# Substitutions in a Nanobody Against a PTS EIIA Type-2 Domain-Containing Protein

The target was a PTS EIIA type-2 domain-containing protein from an unclassified Phenylobacterium.

Target sequence: MLIRDILTERDIVLDVLATDKAAVLARAAILLARTAGADQQTIGEALVAREQTGSTGFGSGVAIPHALVGGISAPTACLLLLGQPVAYDAIDERPVDIALGLLWPKHDTRGFLPGLAQIARVMRSGRTRKLLRTAPTAAAALAYLDQKVEASAPQDADVRLAGQDLYLQYA

Starting nanobody, numbered sequentially: QVQLVESGGGLVQPRGSLRLSCAASGFTLFLYVVSWYRQAPGKEREMVSTINLLMEDTNYSDSVKGRFTISRDNAKNTVYLHMNSLKPEDTAVYYCNAKGGPSNPWGQGTQVTVSS

Folding the sequences together gives this model.
């Protein structure tokens, strides 16, 4: 699944003002609620609950706040490009300035970890992160995400096997 | 129950090689940063190498750069530390740690001894 399959221009906000992680999650919930078919409060609570099990700041200024939510039929995404980096307790202890929010249907978790891996593979590109940080429009940002990412790690195989059963322990 | 188990330690001659394994059960390593640490008797535990499995970043302490390589096998839910050109100062108990979830487990350790 490509990011473009779940993200449109209306799901992207530039120069977002957020003072802390809680504000980032709250803004993500607002955007995700516009499309997901679940209400904003339910989404916000799910994002916070998942965040409490371990930071979704995965490194290099990137966070992928995410949750499994009932009552939605399809994955939903948003992209927040933050005007100032935010302390996020990220795994590399660096602040976050790119947050891609992701919701997945709770009743059908197949493809969730492969989808998360695909997003991470795009965000792993330093060039892509640099382009996003200076994107002039949501359309430009979306175009930068539509790039084909080369598989550079020999160990990308079998992510879907390792992830399916074990992730359910956190949901 | 979440658990990490190290294996592959042993006695090896100087300039020899060894591969350590860190296998996870009860959770997937994919969302974690896995780090190898080592502790020699009477010394503080020190970081050796780190892999961010999701973002695919690796790091090494200066003392092992060029000699050690960290890698992973997602299908086996396992991270490896490939140690080459071993020296007596590499003698230590080696531990792995996974960080990024509600439980950040440590393994029990595996002894590596490089004879003089």
């Amino acid at each position: 699944m490509l990011i473009r399959d779940i993200l449109t221009e209306r799901d992207i906000v530039l120069d977002v003002l957020a003072t802390d992680k809680a504000a980032v999650l709250a803004r993500a919930a607002i955007l995700l609620a516009r499309t997901a078919g679940a209400d904003q409060q339910t989404i916000g609570e799910a994002l916070v609950a998942r965040e409490q099990t371990g930071s979704t700041g995965f490194g290099s200024g990137v966070a992928i706040p995410h949750a499994l939510v009932g009552g939605i039929s399809a994955p939903t995404a948003c992209l927040l490009l933050l005007g100032q980096p935010v302390a996020y307790d990220a795994i590399d202890e660096r602040p976050v300035d790119i947050a891609l929010g992701l919701l997945w249907p709770k009743h059908d978790t197949r493809g969730f970890l492969p989808g998360l891996a695909q997003i991470a593979r795009v965000m792993r590109s330093g060039r892509t992160r640099k382009l996003l940080r200076t994107a002039p429009t949501a359309a430009a940002a979306l175009a930068y995400l539509d790039q084909k990412v080369e598989a550079s790690a020999p160990q990308d195989a079998d992510v879907r096997l390792a992830g399916q059963d074990l992730y359910l322990q956190y949901a | 129950q979440v658990q990490l188990v190290e294996s592959g330690g042993g006695l090896v001659q100087p300039r020899g090689s060894l591969r350590l394994s860190c296998a996870a059960s009860g959770f997937t390593l994919f969302l974690y940063v896995v780090s190898w640490y080592r502790q020699a008797p009477g010394k503080e535990r020190e970081m050796v190498s780190t892999i961010n499995l999701l973002m695919e970043d690796t790091n090494y302490s200066d003392s092992v750069k060029g000699r050690f390589t960290i890698s992973r096998d997602n299908a086996k839910n396992t991270v490896y530390l490939h140690m080459n050109s071993l020296k007596p100062e590499d003698t230590a108990v080696y531990y792995c740690n996974a960080k990024g979830g509600p439980s950040n487990p440590w393994g029990q350790g595996t002894q590596v001894t490089v004879s003089s």

All structures and outcomes here were computed rather than measured, and real binding may differ.

## 1. Pro102 to Asn

Pro102, in the binder's CDR3, rested against target Thr53 and Tyr170. Substituting Asn strengthened predicted binding, and this variant became the template for further substitutions. Asn102 still touched Thr53 and hydrogen-bonded to the backbone of target Gln52, which proline cannot do. That bond may have helped, although the pose also shifted, adding CDR1 contacts.

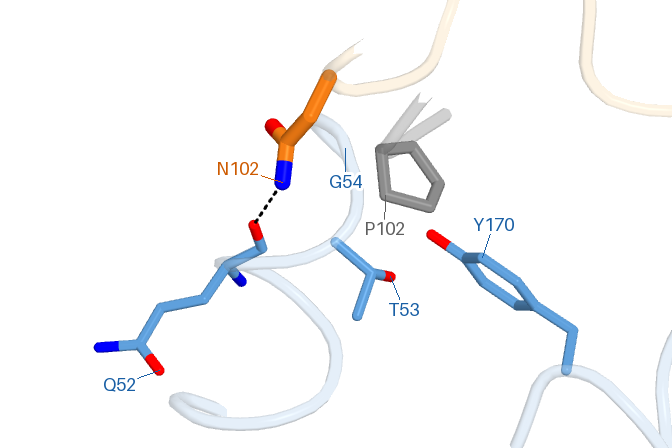
Pro102 (gray) to Asn (orange), with target Gln52, Thr53 and Tyr170 (blue). Throughout, dashed lines are the polar contacts of just the one model drawn; the description keeps to bonds found in a majority of the models.

## 2. Glu56 to Gly, Gly100 to Leu

Binder Glu56 (CDR2) formed a salt bridge with target Arg124, while Gly100 (CDR3) grazed target Gly54, Ser55 and Ile91. The modelled interface deteriorated sharply, leaving no reliable pose. Lost charge pairing or crowding by leucine could have been responsible.

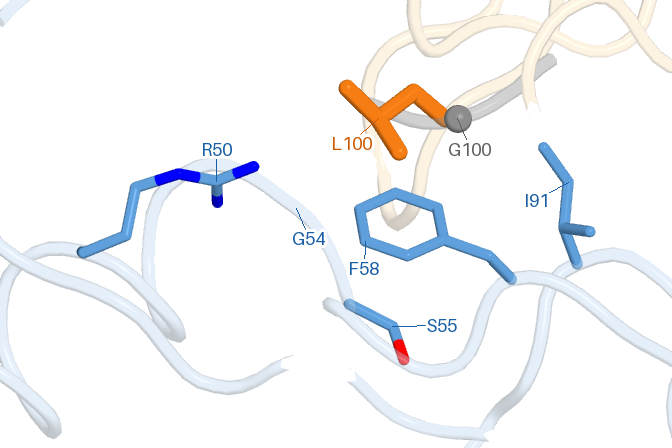
Gly100 to Leu, overlaid on the template pose, with target Gly54, Ser55 and Ile91.

## 3. Leu54 to Trp

Leu54, in the binder's CDR2, lay against target Phe58 and Ala120. With Trp there, predicted binding was far weaker. The nanobody could not be placed confidently, perhaps because the indole was too large for this hydrophobic site.

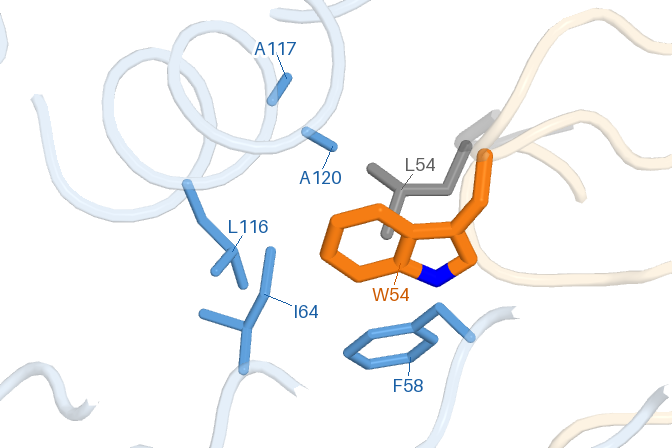
Leu54 to Trp, with target Phe58, Ile64 and Ala120.

## 4. Phe30 to Ser, Tyr32 to Phe, Asn102 to Asp

In CDR1, Phe30 contacted target Ala117 and Val159, and Tyr32 brushed target Ile91; binder Asn102 bonded to target Gln52. Together these substitutions greatly weakened predicted binding, and no dependable pose emerged. Serine may have sacrificed hydrophobic packing, and charged aspartate lacks asparagine's side-chain hydrogen-bond donor.

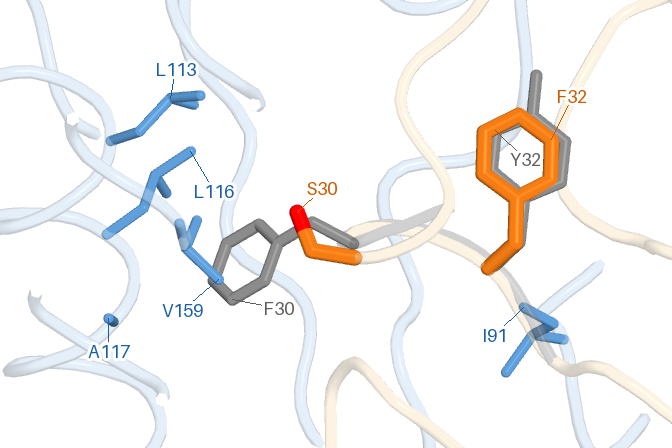
Phe30 to Ser and Tyr32 to Phe, overlaid on the template pose, with target Ile91, Ala117 and Val159.

## 5. Phe30 to Tyr, Met55 to Glu, Gly100 to His

Binder Phe30 touched target Ala117 and Val159, Met55 (CDR2) met target Phe58, Ala120 and Met123, and Gly100 skimmed the target's loops. The modelled interface deteriorated severely, and placement became uncertain. A charge in methionine's nonpolar surroundings was one plausible cause, added bulk at the other positions another.

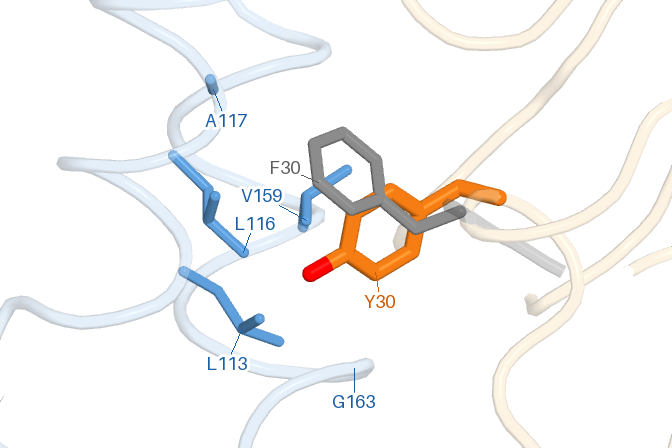
Phe30 to Tyr, overlaid on the template pose, with target Ala117 and Val159.

## 6. Gly100 to Gln

Binder Gly100 made only glancing contact with target Gly54, Ser55 and Ile91. Predicted binding was weaker with Gln. The new side chain scarcely reached target Arg50, and losses elsewhere included the salt bridge from binder Lys99 to target Glu93. Glycine may have permitted a loop shape that glutamine disturbed.

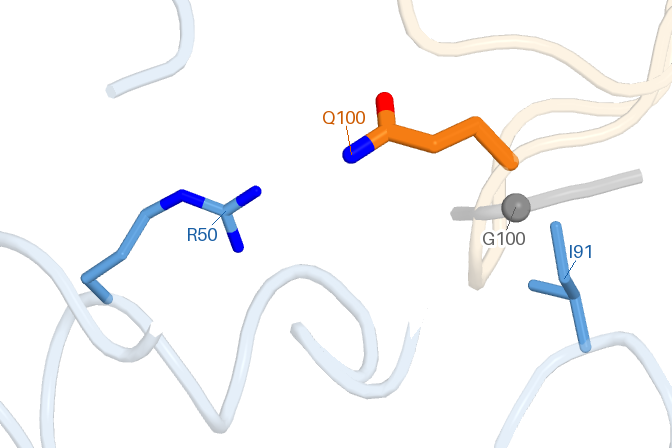
Gly100 to Gln, with target Arg50 and Ile91.

## 7. Leu54 to Asp, Glu56 to Leu, Gly100 to Pro

In the template, Leu54 contacted target Phe58 and Ala120, Glu56 paired with target Arg124, and Gly100 grazed the target's loops. This variant had far weaker predicted binding and no trustworthy pose. A buried carboxylate, a lost salt bridge or a stiffened CDR3 could each have contributed.

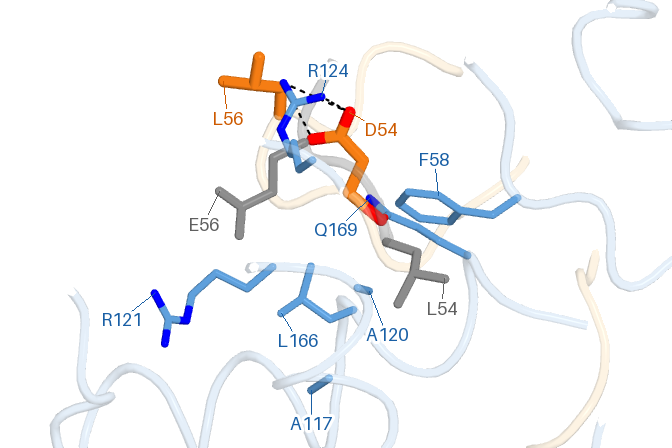
Leu54 to Asp and Glu56 to Leu, with target Phe58, Ala120 and Arg124.

## 8. Gly26 to Met, Leu31 to Phe

In CDR1, Gly26 had no consistent partner, while Leu31 touched target Phe58 and Tyr167. The modelled interface improved, and both substitutions entered the template. Met26 reached target Tyr170, Phe31 added target His66 and Leu116 to leucine's contacts, and binder Glu56 now paired with target Arg121. Broader hydrophobic contact probably helped, although neither substitution was tested alone.

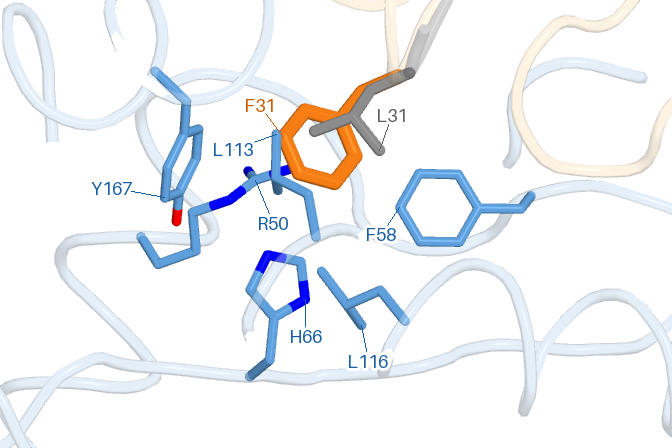
Leu31 to Phe, with target Phe58, His66, Leu116 and Tyr167.

## 9. Phe31 to Leu, Leu54 to Phe, Glu56 to Asp

Binder Phe31 lay among target Phe58, His66, Leu116 and Tyr167, and Leu54 against target Phe58 and Ala120. Binder Glu56 paired with target Arg121 but sat near the target's like-charged Asp156. Predicted binding became stronger, making this variant the template.

Phe54 retained leucine's partners, reached target Ile64 and, like binder Leu53, hydrogen-bonded through its backbone to target Arg124. Asp56 leaned on that arginine, Leu31 kept target Phe58 and Leu116, and binder Met26 lost its contact. Fuller packing at position 54 or reduced repulsion at 56 might explain the gain.

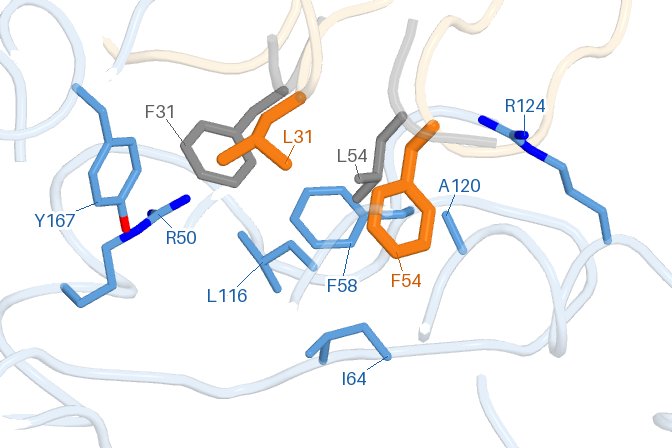
Phe31 to Leu and Leu54 to Phe, with target Phe58, Ile64, Leu116 and Arg124.

## 10. Tyr32 to Leu, Phe54 to Leu

Binder Tyr32 brushed target Ile91, while Phe54 engaged target Phe58, Ile64, Ala120 and Arg124. A large deterioration of the modelled interface followed, with no reliable placement. Because earlier templates had tolerated Leu54, losing the ring at position 32 may have mattered more than its light contact suggested.

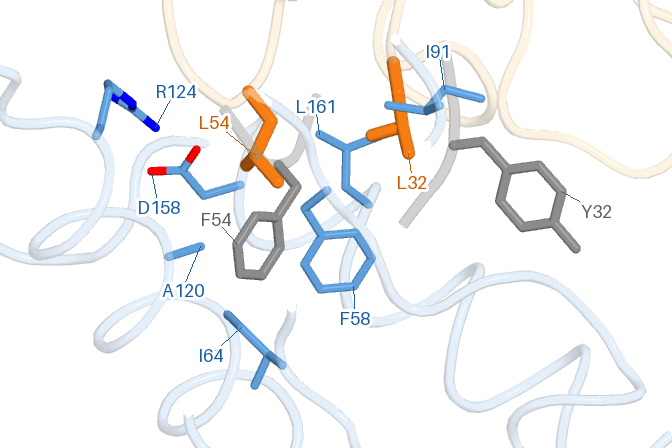
Phe54 to Leu and Tyr32 to Leu, with target Phe58, Ile64 and Ile91.

## 11. Tyr32 to Phe, Phe54 to Val

The same binder residues were replaced, Tyr32 beside target Ile91 and Phe54 in its hydrophobic site. Predicted binding was much weaker. Phe32 contacted target Tyr170, while Val54 kept target Phe58 and the backbone bond to Arg124 but lost Ile64 and Ala120. Valine probably underfilled the site, though the missing tyrosine hydroxyl may also have counted.

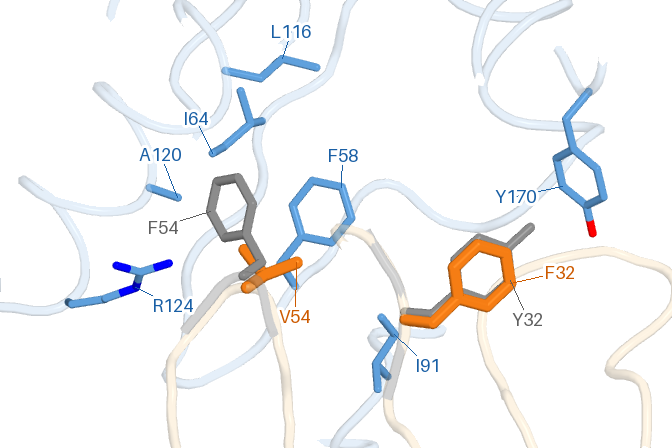
Phe54 to Val and Tyr32 to Phe, with target Phe58, Ile64 and Tyr170.

## 12. Leu31 to Thr, Gly100 to Arg

Binder Leu31 nestled against target Phe58 and Leu116, and Gly100 skimmed target Thr53, Gly54, Ser55 and Ile91. The modelled interface deteriorated greatly, leaving the pose uncertain. Threonine may have been too small and polar for its neighbors, or arginine too bulky.

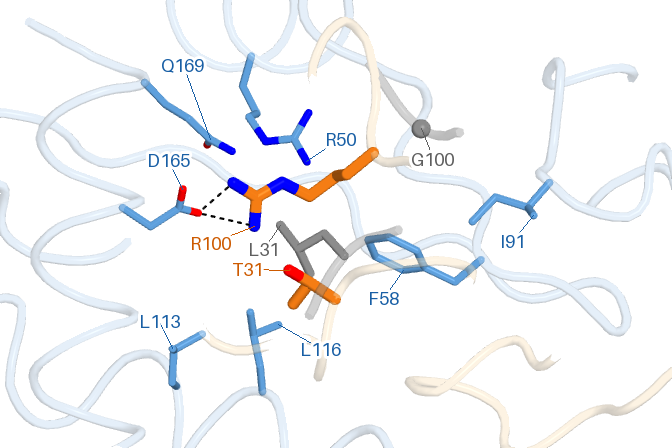
Leu31 to Thr and Gly100 to Arg, with target Phe58, Ile91 and Leu116.

## 13. Thr28 to Ser, Phe30 to Leu, Asp56 to Thr

Binder Thr28 (CDR1) lightly touched target Leu113 and Leu166, Phe30 sat among target Leu116, Ala117, Ala120 and Val159, and Asp56 met target Arg124. Far weaker predicted binding resulted, without a dependable pose. Losing the well-surrounded ring was a plausible cause, but its effect was not isolated.

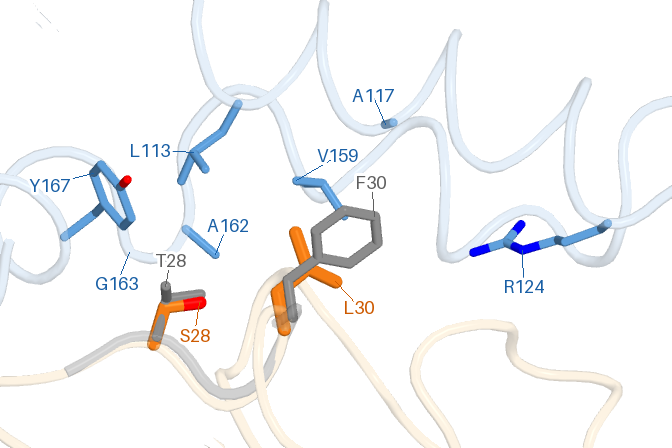
Phe30 to Leu and Thr28 to Ser, overlaid on the template pose, with target Leu113, Ala117 and Val159.

## 14. Phe27 to Pro, Phe54 to Ala

Binder Phe27 (CDR1) grazed target Leu166, whereas Phe54 pressed against target Phe58, Ile64 and Ala120. Predicted binding weakened drastically, and the nanobody had no convincing placement. Alanine probably left a hydrophobic gap, and proline may have distorted CDR1.

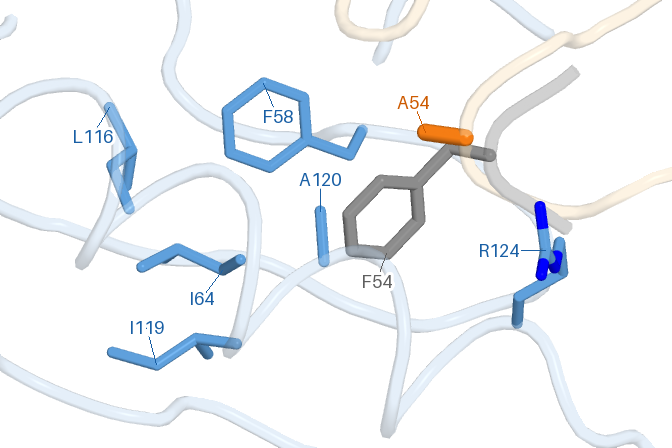
Phe54 to Ala, with target Phe58, Ile64 and Ala120.

## 15. Phe30 to Trp, Gly100 to Gln

Binder Phe30 contacted the target's helical residues Leu116, Ala117, Ala120 and Val159, while Gly100 brushed its loops. The modelled interface deteriorated severely, yielding no reliable pose. Gln100 alone had done less harm in an earlier template, suggesting that tryptophan's bulk added a penalty.

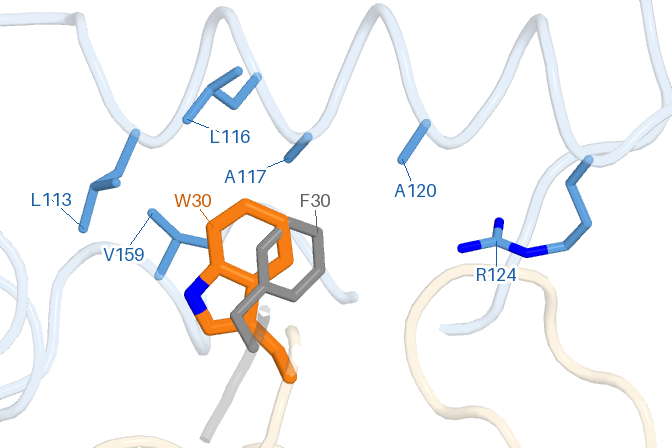
Phe30 to Trp, with target Leu116, Ala117, Ala120 and Val159.

## What the predictions favored

Variant 9 was the best overall, with far stronger predicted binding than the starting nanobody. It carried Gly26 to Met, Leu54 to Phe, Glu56 to Asp and Pro102 to Asn.

Final sequence: QVQLVESGGGLVQPRGSLRLSCAASMFTLFLYVVSWYRQAPGKEREMVSTINLFMDDTNYSDSVKGRFTISRDNAKNTVYLHMNSLKPEDTAVYYCNAKGGNSNPWGQGTQVTVSS

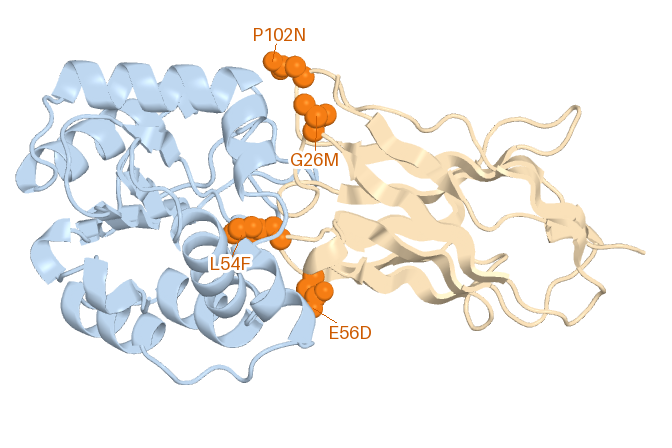
The final complex, with the target pale blue, the binder pale orange and substituted side chains as orange spheres.

The predictions favored a hydrophobic center, with binder Phe30, Leu31 and Phe54 covering target Phe58, Ile64, Leu116, Ala117, Ala120 and Val159. Around it, binder Asn52, Asn74 and Asn102 hydrogen-bonded to the target backbone, the CDR2 backbone engaged target Arg124, and framework Arg72 paired with target Asp156.

The preferred side chains were Phe at 30 and 54, Leu or Phe at 31, an acid at 56 and Asn at 102, with Tyr32 and Gly100 retained. Only Asn102 showed its benefit in isolation. Single substitutions argued against Trp54 and Gln100. Combined ones suggested, less firmly, avoiding small or charged residues in the hydrophobic center and any side chain at position 100.